The target is carboxymuconolactone decarboxylase from Pseudomonadota.

Target sequence: MQRFTLQTAESAPEKSRPALKALEEKFGFLPNVMATMANNPVLLNGFVSSFGSFHGGSFDEIEKQVLLLTNAVTIKCPWTVAAHSTFAIEDGIAESEVKAIRDGRLPTDPKYAALSALTRALIENKGNVSDADIDAFTSAGYSEAQILEVVTGVGVSTMAATTTNMAGTPIEERFQPQAWSPAAVIAA

Starting binder sequence: QKYDKDEGQFFLWFFLRMFKHAKKKDRKDIYKKFLEFLKKTTDKDIKKKARKQAKKFKKAIKQ

Here is the predicted structure of the unmutated complex.
């Protein structure tokens, strides 16, 4: 059910090729989401730029994975859940905390719970969050500026999740140990 | 080839994932490619972060 070919540096449209060449030649690894995005260089290059901006921001690596995994689960995207579960474990997030988020629950650390809750609220309510949602986030120790940084992460993650869900992007071997489906959330 | 700040941050993050995921025998090769990235990075903030990360990779390889 793959509508878009997984592109390579050789097969991609001309304007996608620089990013793909860098990934293939320097890393030997091209994530399938980017191989899918490369069918349109506007999407690929916009994603790379936005990804870099978000990952260069104020959140630490654990906070980024809490946000991105929450986004993936909330959107019900198997590819991004598998990828961000893998990255979260690599970053040292306890497997029980990763499982909590995958099951649609909040992590136990109060600050990470607040970040996860705001992320979910933003997605579920299409940005129409309450003052109470906002106040819970800032009361946990986050700044008002970081509210907009969460919006940035939601945008980046949603770009990836929308792409992989719509395109039927296959989950590569690296992420298979963390495979997930929306049915797991419903059963919880 | 030079990388702007956002591209630099993207590749910095990506090298971290490659290194963490790699088998121990492959980490030296990833480290060498990371040093090439460090040389090509012109943004001073990214270059500082990359130098810190290079020290961490080198220490992790020596264990």
């Amino acid at each position: 059910m793959q509508r878009f070919t997984l592109q390579t540096a050789e097969s991609a449209p001309e304007k996608s090729r620089p990013a793909l060449k860098a990934l293939e030649e320097k890393f030997g690894f091209l994530p399938n989401v980017m191989a899918t995005m490369a069918n349109n260089p506007v999407l690929l290059n916009g994603f790379v730029s936005s990804f870099g901006s978000f990952h260069g921001g104020s959140f630490d690596e654990i906070e980024k994975q809490v946000l991105l995994l929450t986004n993936a689960v909330t959107i019900k995207c198997p590819w991004t859940v598998a990828a961000h579960s893998t990255f979260a474990i690599e970053d040292g997030i306890a497997e029980s905390e990763v499982k909590a988020i995958r099951d649609g629950r909040l992590p136990t650390d109060p600050k990470y719970a607040a970040l996860s809750a705001l992320t979910r609220a933003l997605i579920e309510n299409k940005g129409n969050v309450s003052d109470a949602d906002i106040d819970a986030f800032t009361s946990a120790g986050y700044s008002e500026a970081q509210i907009l940084e969460v919006v940035t992460g939601v945008g980046v993650s949603t770009m990836a999740a929308t792409t992989t869900n719509m395109a039927g992007t296959p989950i590569e071997e690296r992420f298979q140990p963390q495979a997930w489906s929306p049915a797991a959330v419903i059963a919880a | 080839q030079k990388y702007d700040k956002d591209e630099g941050q993207f590749f910095l993050w990506f090298f971290l994932r490659m290194f963490k995921h790699a088998k121990k025998k492959d980490r030296k090769d990833i480290y060498k490619k990371f040093l090439e990235f460090l040389k090509k990075t012109t943004d001073k903030d990214i270059k500082k972060k990359a130098r810190k990360q290079a020290k961490k990779f080198k220490k992790a390889i020596k264990q």

All structures and binding outcomes here are predicted by computation, and none is measured.

The first variant is D6→N, in binder helix 1. The starting design cannot be placed reliably on the target, so D6 has no assignable contacts. With D6→N, the modelled complex seems more tightly bound. N6 hydrogen-bonds to target S49 and rests against G52 and S53, an uncharged patch that may suit an amide better than a carboxylate. This variant becomes the reference, the design that subsequent substitutions are made in and compared with.

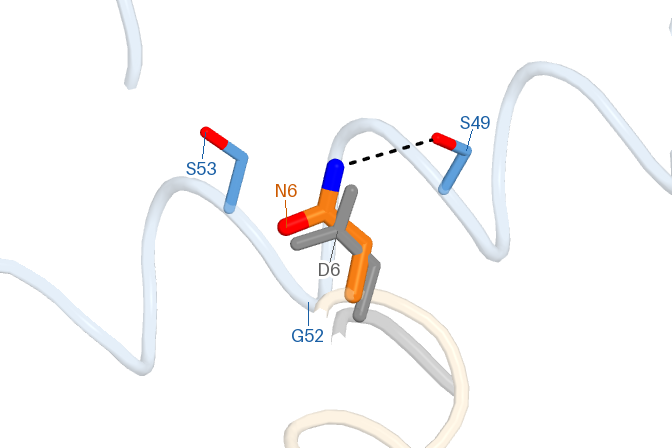
D6→N beside target S49, G52 and S53, with the old side chain gray, the new one orange and target residues blue. Here and below, any dashes link polar atoms that lie close in one sampled model; the text follows the consensus of the predictions, so the two can differ.

H21→Q replaces a helix 1 histidine that hydrogen-bonds to target E90 and touches R174. Its predicted effect on binding is essentially null. Q21 keeps the R174 contact without the hydrogen bond, suggesting that this bond contributes little. The reference stays.

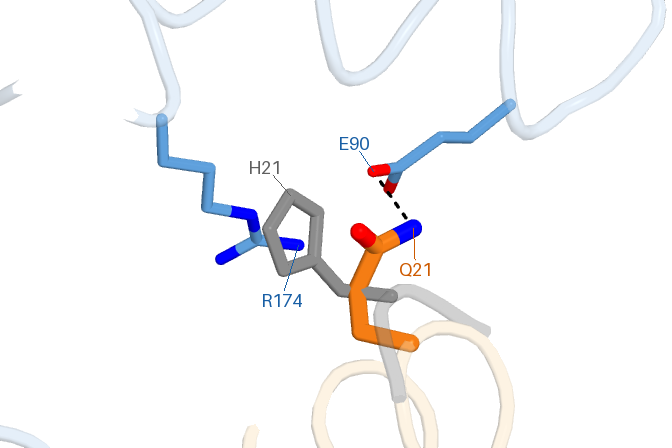
H21→Q with target E90 and R174.

F11→R/F14→E/F15→Y changes three helix 1 rings that meet target F27. F11 also touches target A22 and L23, and F14 touches target L23, F29 and P31. Predicted effect against the target: strongly unfavorable. No reliable binding position emerges, and the reference stands. Charges on this nonpolar patch are a plausible cause, though the substitutions are not separated.

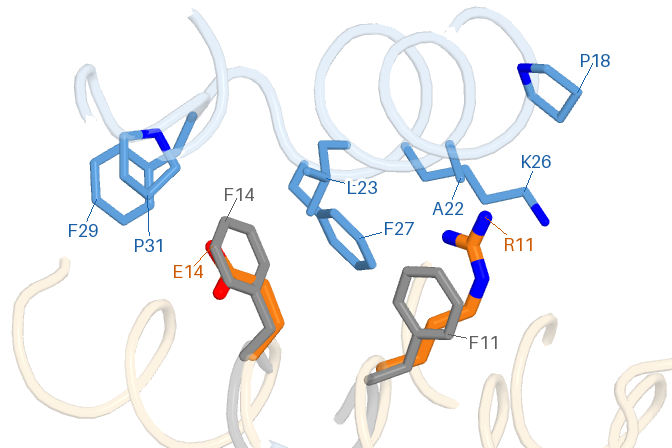
F14→E/F11→R laid onto the earlier design's pose, near target A22, L23, F27, F29 and P31.

F15→N changes just one of those rings, whose only partner is target F27. With F15→N, the modelled complex seems more loosely bound. The binder's placement becomes uncertain, probably because a small polar amide cannot replace ring-to-ring packing. The reference keeps F15.

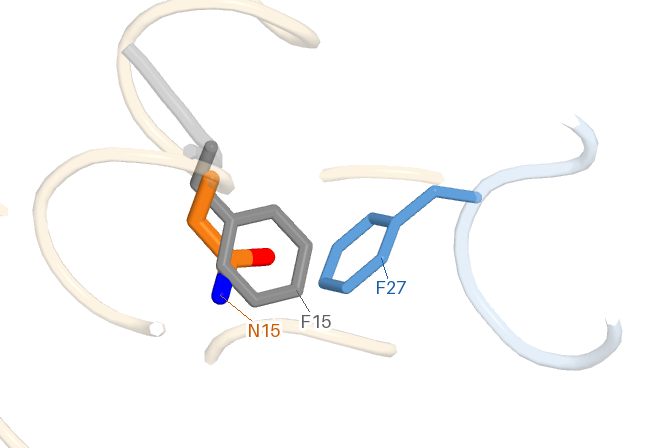
F15→N next to target F27.

L16→K/H21→N alters helix 1 where L16 grazes target E61 and H21 meets target E90 and R174. The computed effect on binding is favorable, and this becomes the reference. K16 has no consistent partner, N21 hydrogen-bonds to and lies against target E90, and binder K20 loses its packing there. Lysine may suit the acidic surroundings, but the contacts do not reveal which substitution helps.

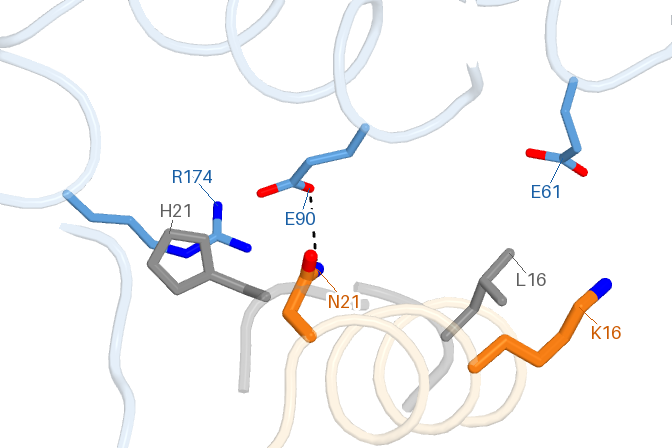
H21→N/L16→K with target E61, E90 and R174.

R17→Y replaces a helix 1 arginine that lies against target F87 and forms salt bridges with E90 and D91. Predicted effect against the target: strongly unfavorable. The binder no longer docks convincingly. Tyrosine could still offer packing but cannot form salt bridges, so the positive charge probably matters. R17 stays.

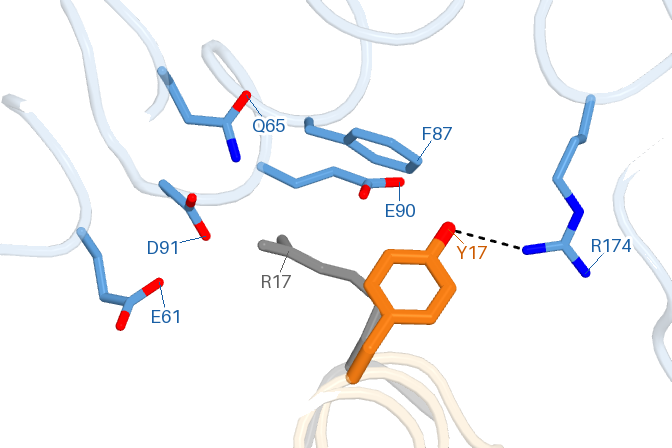
R17→Y among target E61, Q65, F87, E90, D91 and R174.

F10→Q/F14→W/F15→H again involves helix 1 rings. F10 sits among target L23, M34, V48 and F51, F14 meets target L23, F27, F29, P31 and M34, and F15 meets target F27. With these substitutions, the modelled complex seems far more loosely bound. Its arrangement is unresolved. Added polarity at 10 and 15 or added bulk at 14 could each disturb the hydrophobic fit. The reference is unchanged.

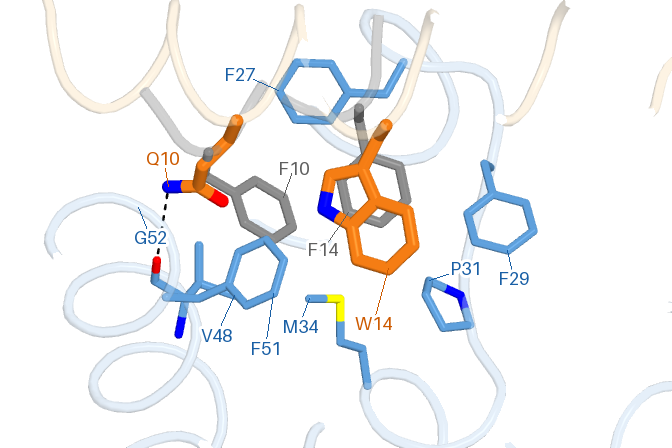
F14→W/F10→Q near target F27, F29, P31, M34, V48 and F51.

N6→Y/F10→Y puts tyrosines where N6 contacts target S49 and S53 and where F10 meets its nonpolar cluster. The predicted effect on binding is strongly unfavorable. No dependable pose remains, and neither substitution is kept. A ring may be too large at 6, or a hydroxyl costly to bury at 10.

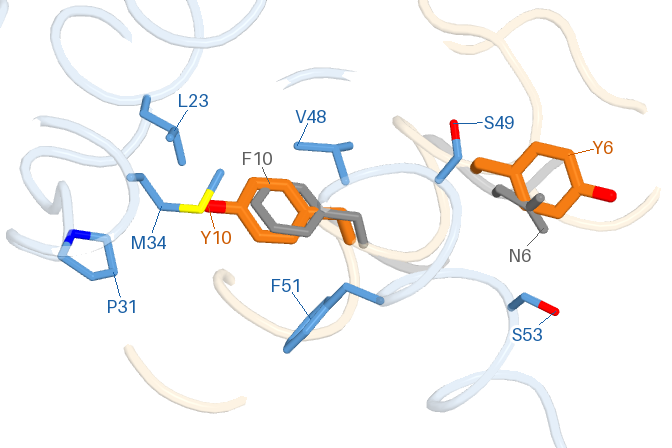
F10→Y/N6→Y with target L23, M34, V48, S49, F51 and S53.

Q9→E/F11→Y/M18→H also falls in helix 1. Q9 touches target G52, H55 and G56, F11 touches target A22, L23 and F27, and M18 touches target F27. Predicted effect against the target: favorable. E9 retains G52 and G56, Y11 retains A22, and H18 retains F27. Binder F14 gains target F51, and binder K40 no longer sits close to target K26. Relief of that repulsion may help, but no single substitution can be credited. All three enter the reference.

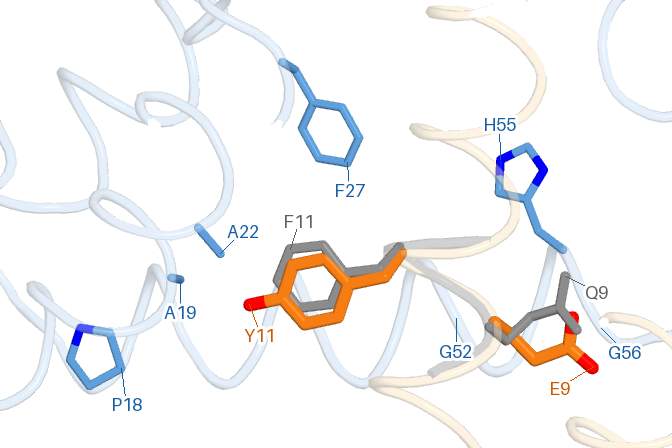
F11→Y/Q9→E near target A22, F27, G52, H55 and G56.

E9→K/F10→L/K20→N spans helix 1. E9 rests on target G52 and G56, F10 occupies its nonpolar cluster, and K20 bonds to the backbone of target E90 and pairs with D91. With this set, the modelled complex seems much more loosely bound. The binder has no trustworthy placement. Charge reversal, loss of the ring or loss of the salt bridge could each be responsible. The reference holds.

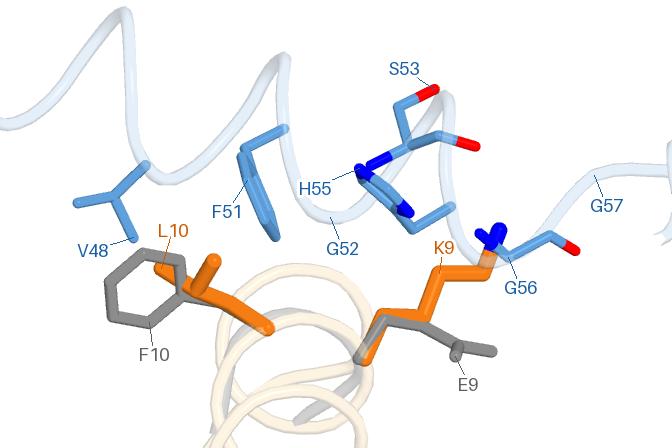
E9→K/F10→L laid onto the earlier design's pose, near target V48, F51, G52, H55 and G56.

E7→L/H18→R/N21→Y replaces helix 1 residues that respectively brush target V48, lean on target F27 and hydrogen-bond to target E90. The computed effect on binding is strongly unfavorable. The pose is too uncertain to assign contacts. Arginine may fit poorly beside F27, or tyrosine beside E90, but the cause is unresolved. None is carried forward.

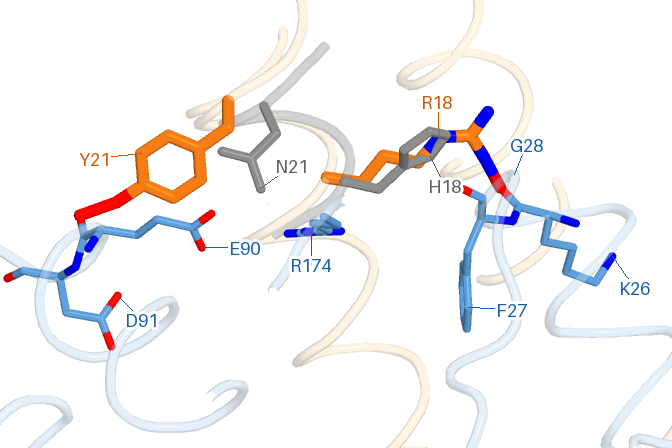
H18→R/N21→Y with target K26, F27, E90, D91 and R174.

F14→M/N21→R/K40→Q reaches into helix 2. F14 contacts target L23, F27, P31, M34 and F51, N21 bonds to target E90, and K40 has no regular partner. Predicted effect against the target: favorable. M14 touches target F27 and F29. R21 forms a salt bridge with target E90, despite the like charge of nearby R174. Q40 hydrogen-bonds to target K26, which binder Y3 now also touches. The new polar pairings may help while flexible methionine keeps position 14 nonpolar, though their shares are unknown. This becomes the reference.

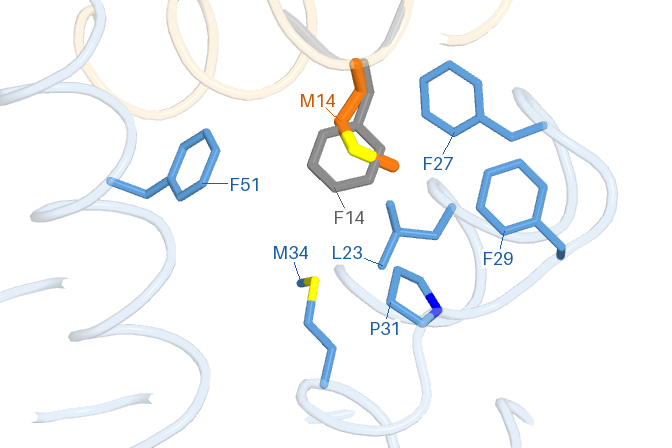
F14→M among target L23, F27, F29, P31, M34 and F51.

W13→F/K55→E/K62→N changes a helix 1 tryptophan and two helix 3 lysines. W13 lies against target F51, H55 and F87 and hydrogen-bonds to H55, while the lysines make no lasting target contact. With these substitutions, the modelled complex seems more loosely bound. F13 keeps the packing but lacks the hydrogen bond, a possible cause, and several contacts shift elsewhere. The reference stays.

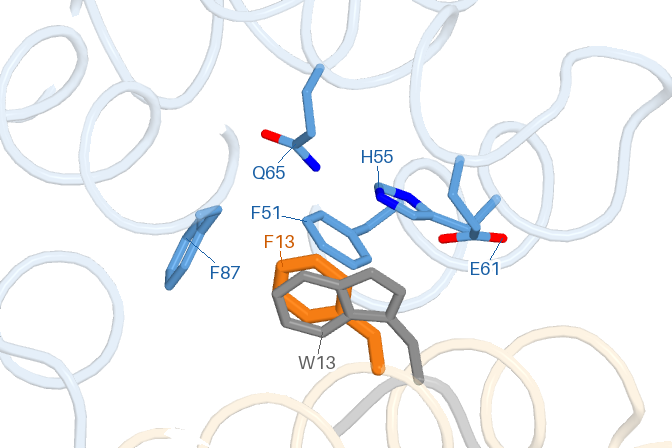
W13→F with target F51, H55, E61, Q65 and F87.

W13→F alone replaces the same H55-bonded tryptophan, leaving helix 3 intact. The predicted effect on binding is unfavorable, so this substitution suffices for a loss. As in the previous variant, binder K16 gains salt bridges to target E61 and D91, while binder Y11 loses target A22, K20 its bridge to target D91, and Q40 its bond to target K26. The indole's size and NH donor probably help seat the helix. W13 stays.

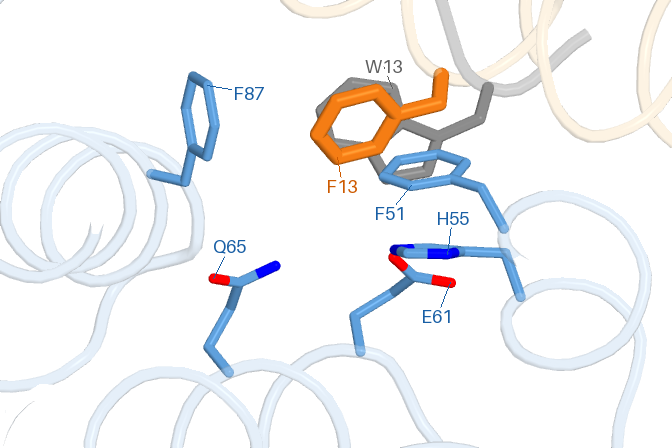
W13→F alone, beside target F51, H55 and F87.

K58→L replaces a helix 3 lysine with no persistent target contact. Predicted effect against the target: essentially none. L58 also stays off the interface, which likely explains the result. Binder K16 gains a salt bridge to target E61 without evident benefit, and the reference is retained.

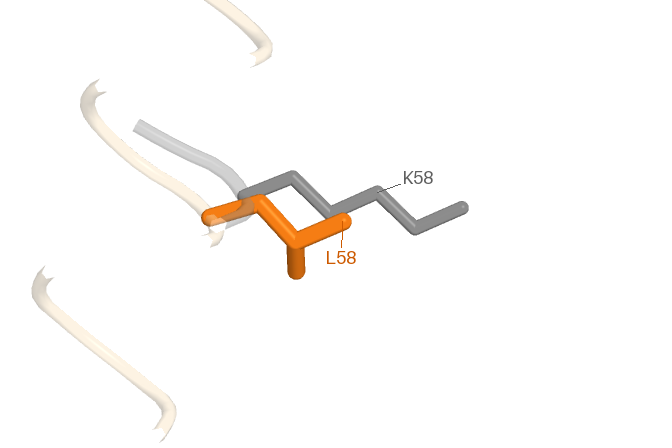
K58→L, with no target residue close enough to draw.

The best design overall carries D6→N/Q9→E/F11→Y/F14→M/L16→K/M18→H/H21→R/K40→Q. It is predicted to bind far better than the start, with a confidently modelled interface.

Final binder sequence: QKYDKNEGEFYLWMFKRHFKRAKKKDRKDIYKKFLEFLKQTTDKDIKKKARKQAKKFKKAIKQ

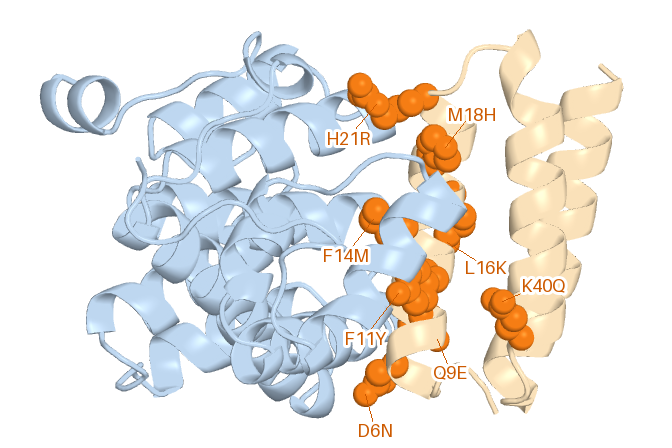
The final complex, with the target pale blue, the binder pale orange and side chains that differ from the start as orange spheres.

The predictions favor an interface carried by binder helix 1. Against the target's nonpolar surface around L23, F27, M34 and F51, they favor binder F10 and F15, an aromatic residue at 11, methionine or phenylalanine at 14, and histidine or methionine at 18. Position 13 prefers tryptophan, which both packs and bonds to target H55, and position 6 prefers asparagine beside target S49. Target E90 and D91 call for positive side chains, most clearly binder R17, accompanied by K20 and R21. Binder Y3, K33 and Q40 add hydrogen bonds around target E25 and K26.

Single substitutions argue against aspartate at binder position 6, phenylalanine at 13, asparagine at 15 and tyrosine at 17. Combined substitutions suggest, less certainly, avoiding charges at 11, 14 and 18, bulky rings at 6 and 21, and replacement of F10.